# Refining a minibinder against a Chloroflexota nucleotidyltransferase

The target is a nucleotidyltransferase family protein from a Chloroflexota bacterium. Its binding site combines a helical surface with neighbouring loops and presents both nonpolar and polar groups.

Target sequence: MGIDEVIGSKRQAVLDLAEKHGAKNLRVFGSVARGEAGPDSDIDLLVEWDMARISAWGGSRLDIELQHLLGRPVDITTENGLHWYIREQVLSEAVAL

Starting minibinder, 90 residues: ETIEEILEIIKELIKKAKDFLIKLLKKGDKSDENFELIKQAYSFIKFLQDVYYFVAKNPEEFDDPDNLEMYLNKLEEIKSSFEKEKKKFQ

Co-folded model of the target and the binder:
Amino acid sequence: MGIDEVIGSKRQAVLDLAEKHGAKNLRVFGSVARGEAGPDSDIDLLVEWDMARISAWGGSRLDIELQHLLGRPVDITTENGLHWYIREQVLSEAVAL
Amino acid sequence: ETIEEILEIIKELIKKAKDFLIKLLKKGDKSDENFELIKQAYSFIKFLQDVYYFVAKNPEEFDDPDNLEMYLNKLEEIKSSFEKEKKKFQ
Repeated sequence: MGIDEVIGSKRQAVLDLAEKHGAKNLRVFGSVARGEAGPDSDIDLLVEWDMARISAWGGSRLDIELQHLLGRPVDITTENGLHWYIREQVLSEAVAL
Repeated sequence: ETIEEILEIIKELIKKAKDFLIKLLKKGDKSDENFELIKQAYSFIKFLQDVYYFVAKNPEEFDDPDNLEMYLNKLEEIKSSFEKEKKKFQ
């Protein structure tokens, strides 16, 4: 399964939730971005935090709210949070929402 | 108002958030509410670590006193919010 099957018509709702929590520049990577996701695959999101807009607990509820919206666990990562060994590969496969 | 002040505030928040996470884990409460709170605390720690590394690796971004003040004010807002939520769970 790829992005269209996993996120589908909920793309704008994902972007609205990200904006609510001060996250921008959302990109999908991992198995969903490669079209290789199974029924139980997590959704890997790359975000950029906007410090001026960050709210309660530094946006820490975004993954929980996205999980409720999408029906799958969501892992939120930043470029700095990527392991150096995989960083180039992740950035090259990432697909903007 | 210095980069060292920002870094120290973040370090103290990380320590407090880790202590809170440990208390939640030791509580052994298997409710959905407690699992979500554990996830939230973990995500908060990751966020704080990311901010710490950004500030530490990019000191020139804080030569602008408005940017430095914005970070201090935002971190105090975040700290206050965390302390309020923490009190709800003792």

Helix 2 of the binder lies along the target's Trp57, Ser60, Arg61, Asp63 and Ile64 and extends to its Trp49 and Thr78. Binder helix 4 meets the target between Met51 and Trp57. The structures described here, and each edit's effect on binding, are computed rather than measured.

## Variant 1: M70I

With M70I, the binder likely ranks far below the starting sequence, our initial working design. Binder Met70, on helix 4, rests against target Met51, whereas the isoleucine version cannot be placed on the target with confidence. A flexible methionine may fit this loop better than a shorter, branched side chain, but without a reliable structure that is only an inference. Met70 stays.

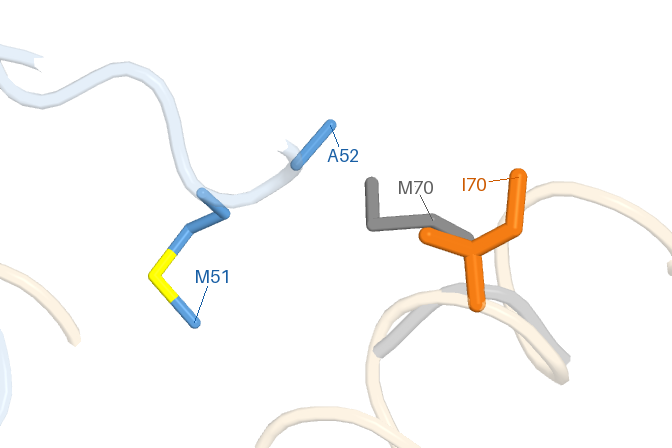
M70I beside target Met51 and Ala52, with the old side chain in gray, the new one in orange and target residues in blue. These views use one predicted model apiece and draw its polar contacts as dashes; only those that persist from model to model count as bonds in the text.

## Variant 2: K57E

For the binder in complex with the target, K57E is predicted to be roughly affinity-neutral. Binder Lys57, on helix 2, has no stable partner, while glutamate hydrogen-bonds to target Asn80. Binder Ile78 also gains contact with target Gly58, but binder Gln40 loses its hydrogen bond to target Ser60, and binder Phe47 leaves target Met51. Gains and losses may cancel, and the edit is not kept.

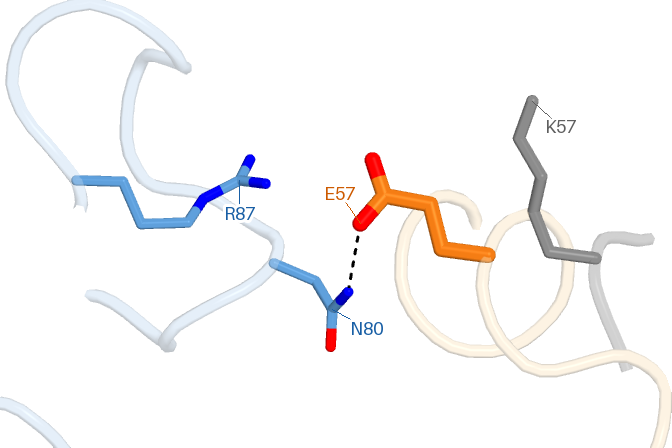
K57E with target Asn80 and Arg87.

## Variant 3: S43N

The S43N binder is expected to bind more strongly than the working design. Binder Ser43, on helix 2, touches target Ser60 and hydrogen-bonds to target Asp63. Asparagine preserves both interactions, and its longer amide side chain adds a hydrogen bond to the Ser60 backbone, a plausible source of the gain. Nearby, binder Lys39 forms a salt bridge with target Asp63, while binder Glu36 loses its hydrogen bond to target His68. S43N enters the working design.

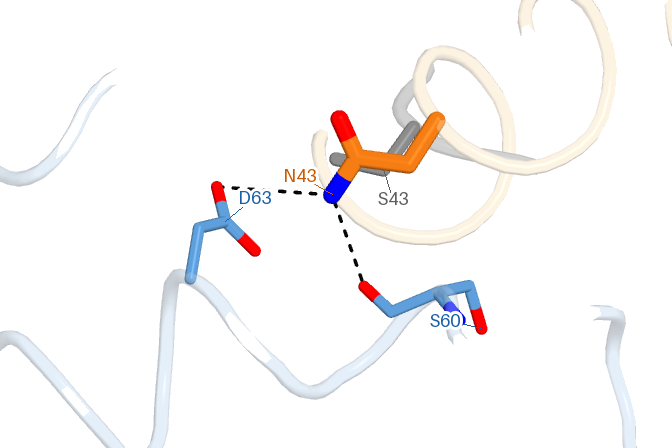
S43N with target Ser60 and Asp63.

## Variant 4: D50E

With D50E, the binder likely ranks far below the working design. Binder Asp50, on helix 2, hydrogen-bonds to target Thr78. Glutamate, one methylene longer, also reaches target Trp49 and bonds to Asn80, and binder Phe54 gains contact with target Met51. However, the binder's Glu36, Leu37 and Phe47 lose their respective interactions with the target's Arg61, Trp57 and Met51. In this setting, the longer side chain may unseat the rest of the helix. The edit is set aside.

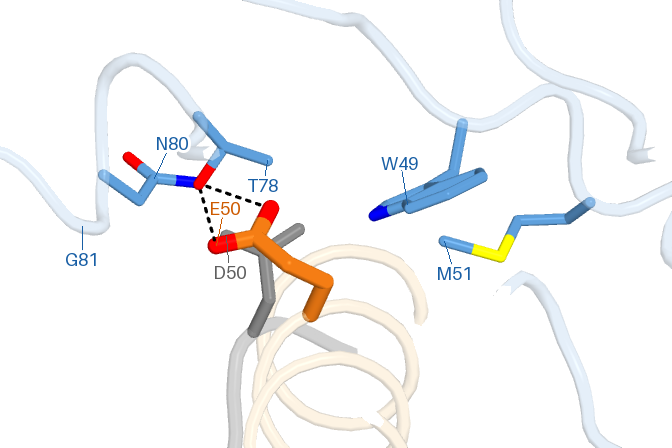
D50E with target Trp49, Met51, Thr78, Asn80 and Gly81.

## Variant 5: Q40I + F54Y

In the modelled complex, Q40I + F54Y reduces affinity. Binder Gln40, on helix 2, hydrogen-bonds to target Ser60 and Arg61. Isoleucine lies against target Trp57, Arg61 and Ile64, but its hydrocarbon side chain cannot replace those bonds. Further along the helix, binder Phe54 has no lasting contact, and tyrosine only grazes target Asn80. The lost polar bonds are a likely cost, although this pair cannot separate the edits. Neither is kept.

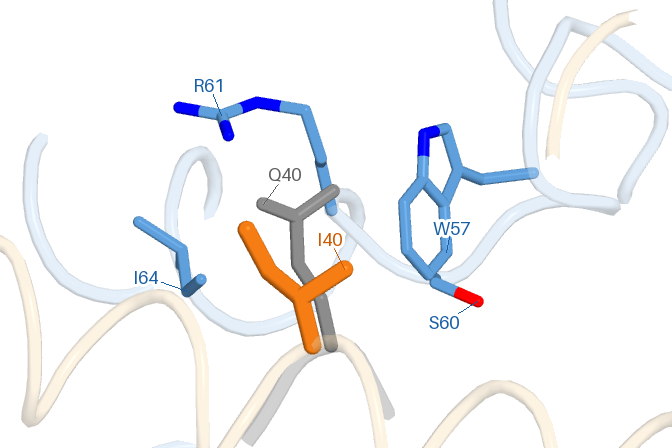
Q40I with target Trp57, Ser60, Arg61 and Ile64.

## Variant 6: Y71R

The Y71R binder is predicted to bind much more weakly than the working design. Binder Tyr71, on helix 4, sits against target Met51, and aromatic rings generally pair well with methionine. Arginine replaces the ring with a flexible, charged group, which probably suits this partner poorly. No dependable bound arrangement emerges to show the details, and Tyr71 stays.

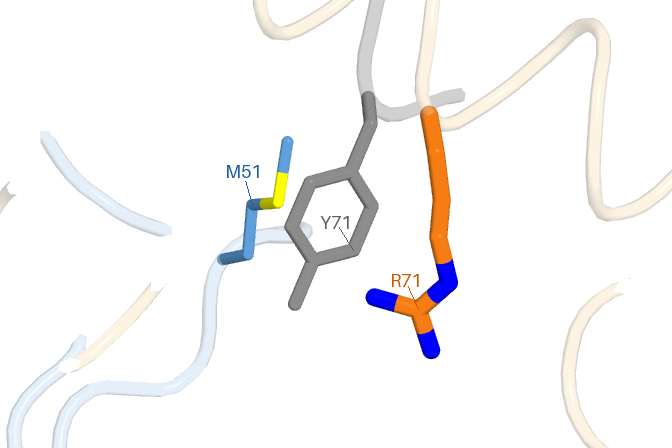
Y71R with target Met51.

## Variant 7: E36L

With E36L, the binder likely ranks alongside the working design. Binder Glu36, on helix 2, forms a salt bridge with target Arg61 and touches target Ile64. Leucine retains only the Ile64 contact. The salt bridge therefore seems dispensable, perhaps because water competes for the charged groups. With no clear gain, Glu36 remains.

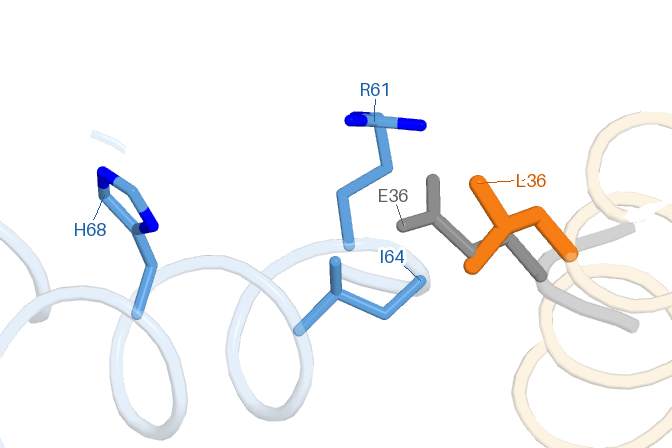
E36L with target Arg61, Ile64 and His68.

## Variant 8: Q40I + A41V

Q40I + A41V is computed to be an affinity-reducing change. Binder Ile40 again gives up the hydrogen bonds to target Ser60 and Arg61. Next to it, binder Ala41 brushes target Trp57, but valine makes no consistent contact, and the binder's Phe20 and Leu37 also lose their packing against that ring. Q40I is suspect because variant 5 shares it, though valine's low helix propensity may contribute. Both edits are dropped.

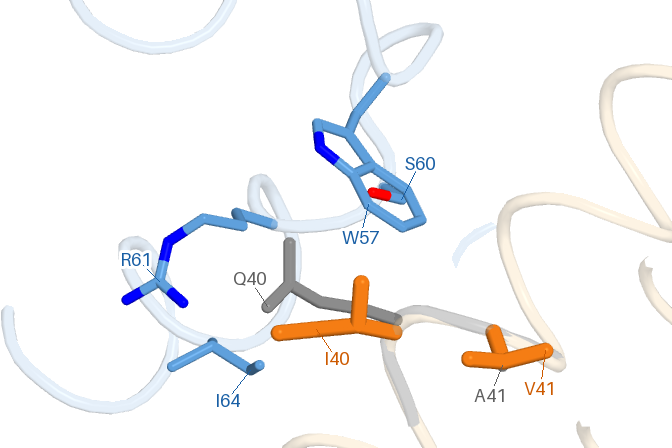
Q40I + A41V with target Trp57, Ser60, Arg61 and Ile64.

## Variant 9: F47I + D50E

The F47I + D50E binder is expected to bind more strongly than the working design. On helix 2, binder Phe47 contacts target Trp49, Met51, Ile54 and Gly58. Isoleucine keeps Trp49 and Ile54 and exchanges the others for Ala56 and Ser60. Binder Glu50 hydrogen-bonds to target Asn80 as well as Thr78. Elsewhere, binder Gln40 gains a bond to the backbone of target Trp57, and the binder's Phe44 and Phe54 settle against target Ala56 and Met51, respectively.

This sequence differs from variant 4 only at position 47, so isoleucine is favored there when Glu50 is present. The smaller side chain may let the helix sit in a way that accommodates glutamate. F47I is not tested with Asp50, so its independent value is unknown. Both edits are carried forward.

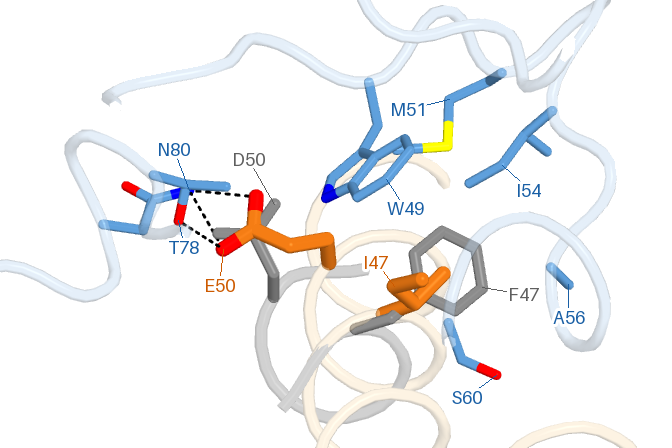
F47I + D50E with target Trp49, Met51, Ile54, Ala56, Ser60, Thr78 and Asn80.

## Variant 10: Q40I

With Q40I alone, the binder likely ranks below the working design. Isoleucine covers target Trp57, Ser60 and Arg61, as glutamine does, and adds Ile64. It forfeits the hydrogen bonds from this position to Ser60 and the Trp57 backbone. With the edit now isolated, extra nonpolar contact appears unable to repay the loss of a well-placed amide. Binder Gln40 stays.

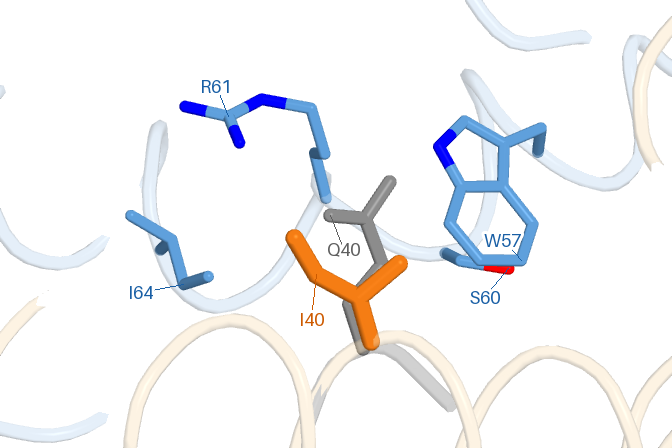
Q40I with target Trp57, Ser60, Arg61 and Ile64.

## Variant 11: L37P + I47V

For the complex, L37P + I47V is predicted to reduce affinity sharply. Binder Leu37 leans on target Trp57, a contact that proline loses. Proline also lacks a backbone NH and may distort helix 2. Binder Val47 retains target Trp49 and Ile54 but trades Ala56 and Ser60 for Gly58, while binder Gln40 loses hydrogen bonds to target Trp57 and Ser60. Either edit could contribute, and neither is kept.

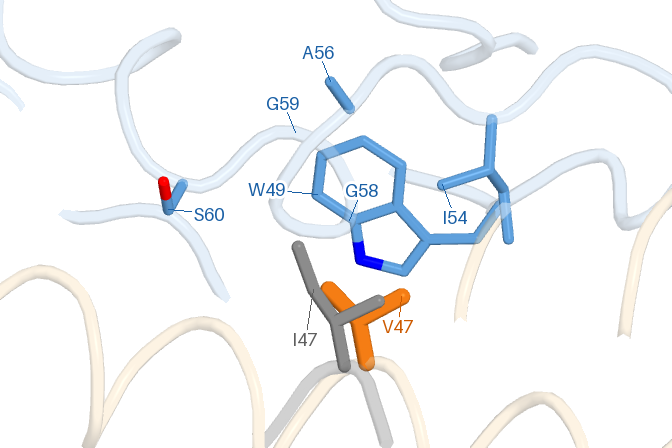
I47V with target Trp49, Ile54, Ala56, Gly58, Gly59 and Ser60.

## Variant 12: F20L

The F20L binder is expected to bind about as strongly as the working design. Binder Phe20, on helix 1, now only skims target Trp57, and leucine does the same. Either hydrophobic side chain seems adequate at this marginal position, so Phe20 is left in place.

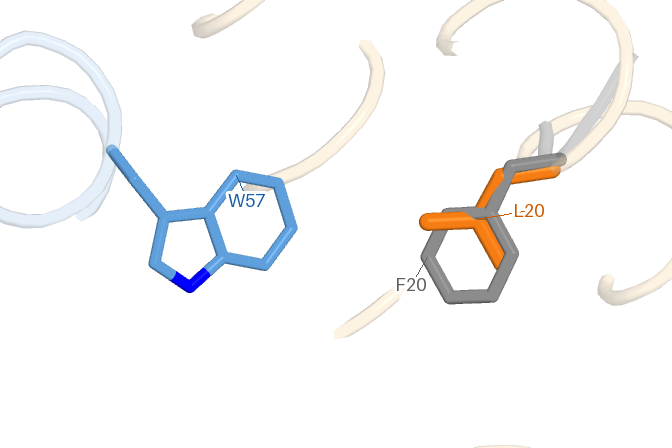
F20L with target Trp57.

## Variant 13: S81D

With S81D, the binder likely ranks above the working design. Binder Ser81, on helix 4, makes only glancing contact with target Trp57, and aspartate has no persistent target partner. The contacts do not explain the improvement. S81D joins the working design.

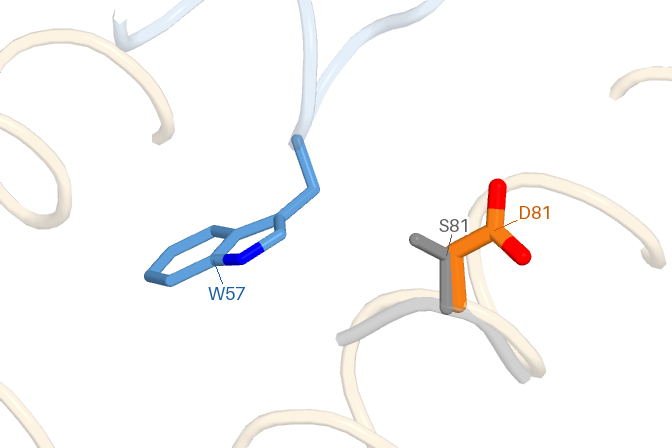
S81D with target Trp57.

## Variant 14: G28P

G28P is modelled as an essentially affinity-neutral change. Binder position 28 lies in a loop, and neither glycine nor proline engages the target. The loop apparently tolerates a more rigid backbone without benefiting from it, and Gly28 remains.

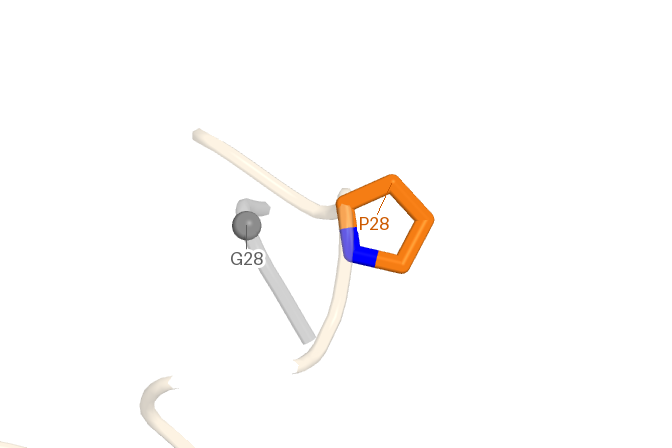
G28P, with no target residue near enough to be drawn.

## Variant 15: I78F

The I78F binder is predicted to bind far more weakly than the working design. Binder Ile78, on helix 4, fits against target Ala56. Phenylalanine spreads onto target Ile54 and Ser55 as well, but binder Met70 and Lys74 lose their packing against target Ala52 and Ile54, respectively. The bulky ring may wedge the helix away from the target loop. Ile78 stays.

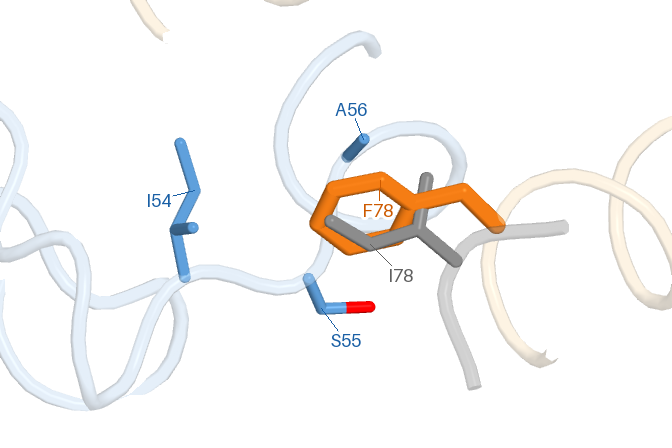
I78F with target Ile54, Ser55 and Ala56.

## Variant 16: F82A

With F82A, the binder likely ranks below the working design. Binder Phe82, on helix 4, lies against target Trp57, which alanine is too short to reach. Binder Glu85 gains a hydrogen bond to that tryptophan, but this apparently does not make up for the missing aromatic surface. Phe82 is retained.

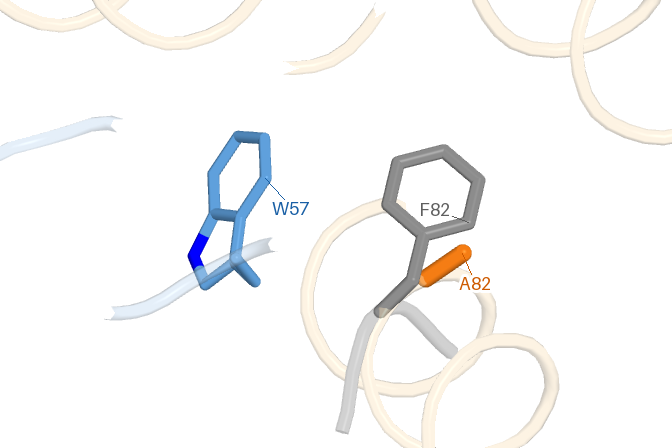
F82A with target Trp57.

## Variant 17: L25E + M70L

In the computed complex, L25E + M70L greatly reduces affinity. Binder Met70 now rests on target Ala52, which leucine scarcely reaches. Binder Glu50 and Lys74 also lose packing against target Asn80 and Ile54, respectively. Binder position 25, on helix 1, has no stable target contact in either form, although a new charge could disturb the fold. The result echoes M70I but cannot be assigned to one edit. Both are discarded.

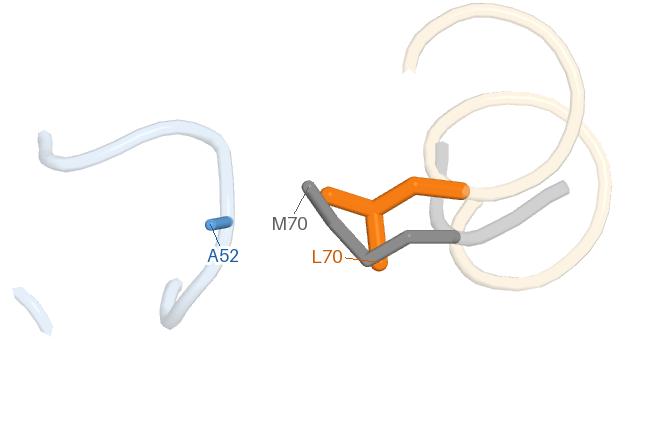
M70L with target Ala52.

## Variant 18: F54Y

The F54Y binder is expected to bind more weakly than the working design. Either ring at this helix 2 position contacts target Met51, but with tyrosine, binder Lys74 loses its packing against target Ile54. The added hydroxyl gains no hydrogen bond to the target and may disturb the local fit. Phe54 stays.

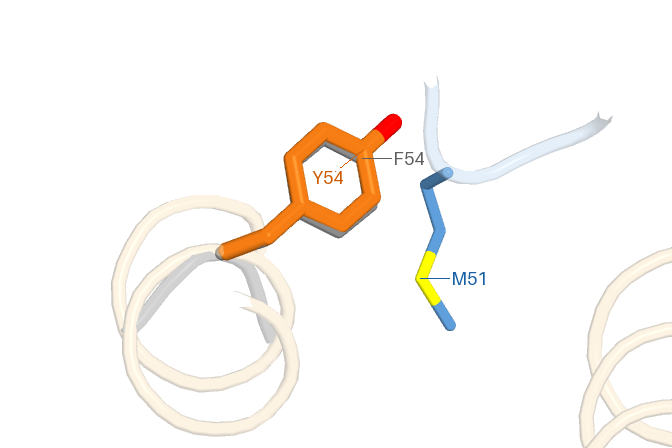
F54Y with target Met51.

## The resulting design

The best design carries S43N + F47I + D50E + S81D. It ranks far above the start, and its interface is predicted with confidence.

Final sequence: ETIEEILEIIKELIKKAKDFLIKLLKKGDKSDENFELIKQAYNFIKILQEVYYFVAKNPEEFDDPDNLEMYLNKLEEIKSDFEKEKKKFQ

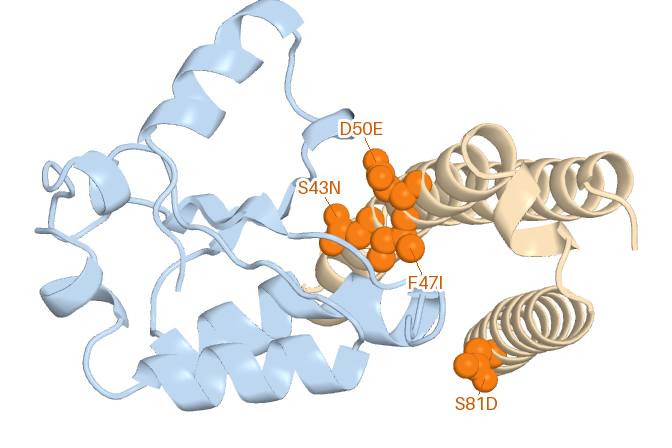
The whole final complex, with the target in pale blue, the binder in pale orange and side chains that differ from the start as orange spheres.

## What this target wants from a binder

Along binder helix 2, the predictions favor polar side chains with the reach to form hydrogen bonds: Gln40 for target Ser60 and the Trp57 backbone, Asn43 for target Asp63 and the Ser60 backbone, and Glu50 for target Thr78 and Asn80. Glu50 is favored together with the compact, hydrophobic Ile47, and disfavored with Phe47.

Around these bonds, they favor well-fitted nonpolar surfaces. The binder's aromatic Phe54 and Tyr71 meet target Met51, and its Leu37, Phe44 and Phe82 meet target Trp57. Flexible binder Met70 suits the target loop at Ala52, and medium-sized binder Ile78 suits target Ala56. Aspartate is preferred at binder position 81 for reasons the contacts leave open, while positions 20, 28, 36 and 57 tolerate the edits tried.

The predictions argue against making binder position 40 nonpolar, branching 70, putting arginine at 71, enlarging 78, truncating 82 or adding a hydroxyl at 54, and probably against proline within helix 2. An edit that adds contacts at its own position can still lower predicted affinity, so weigh each gain against what the rest of the interface loses.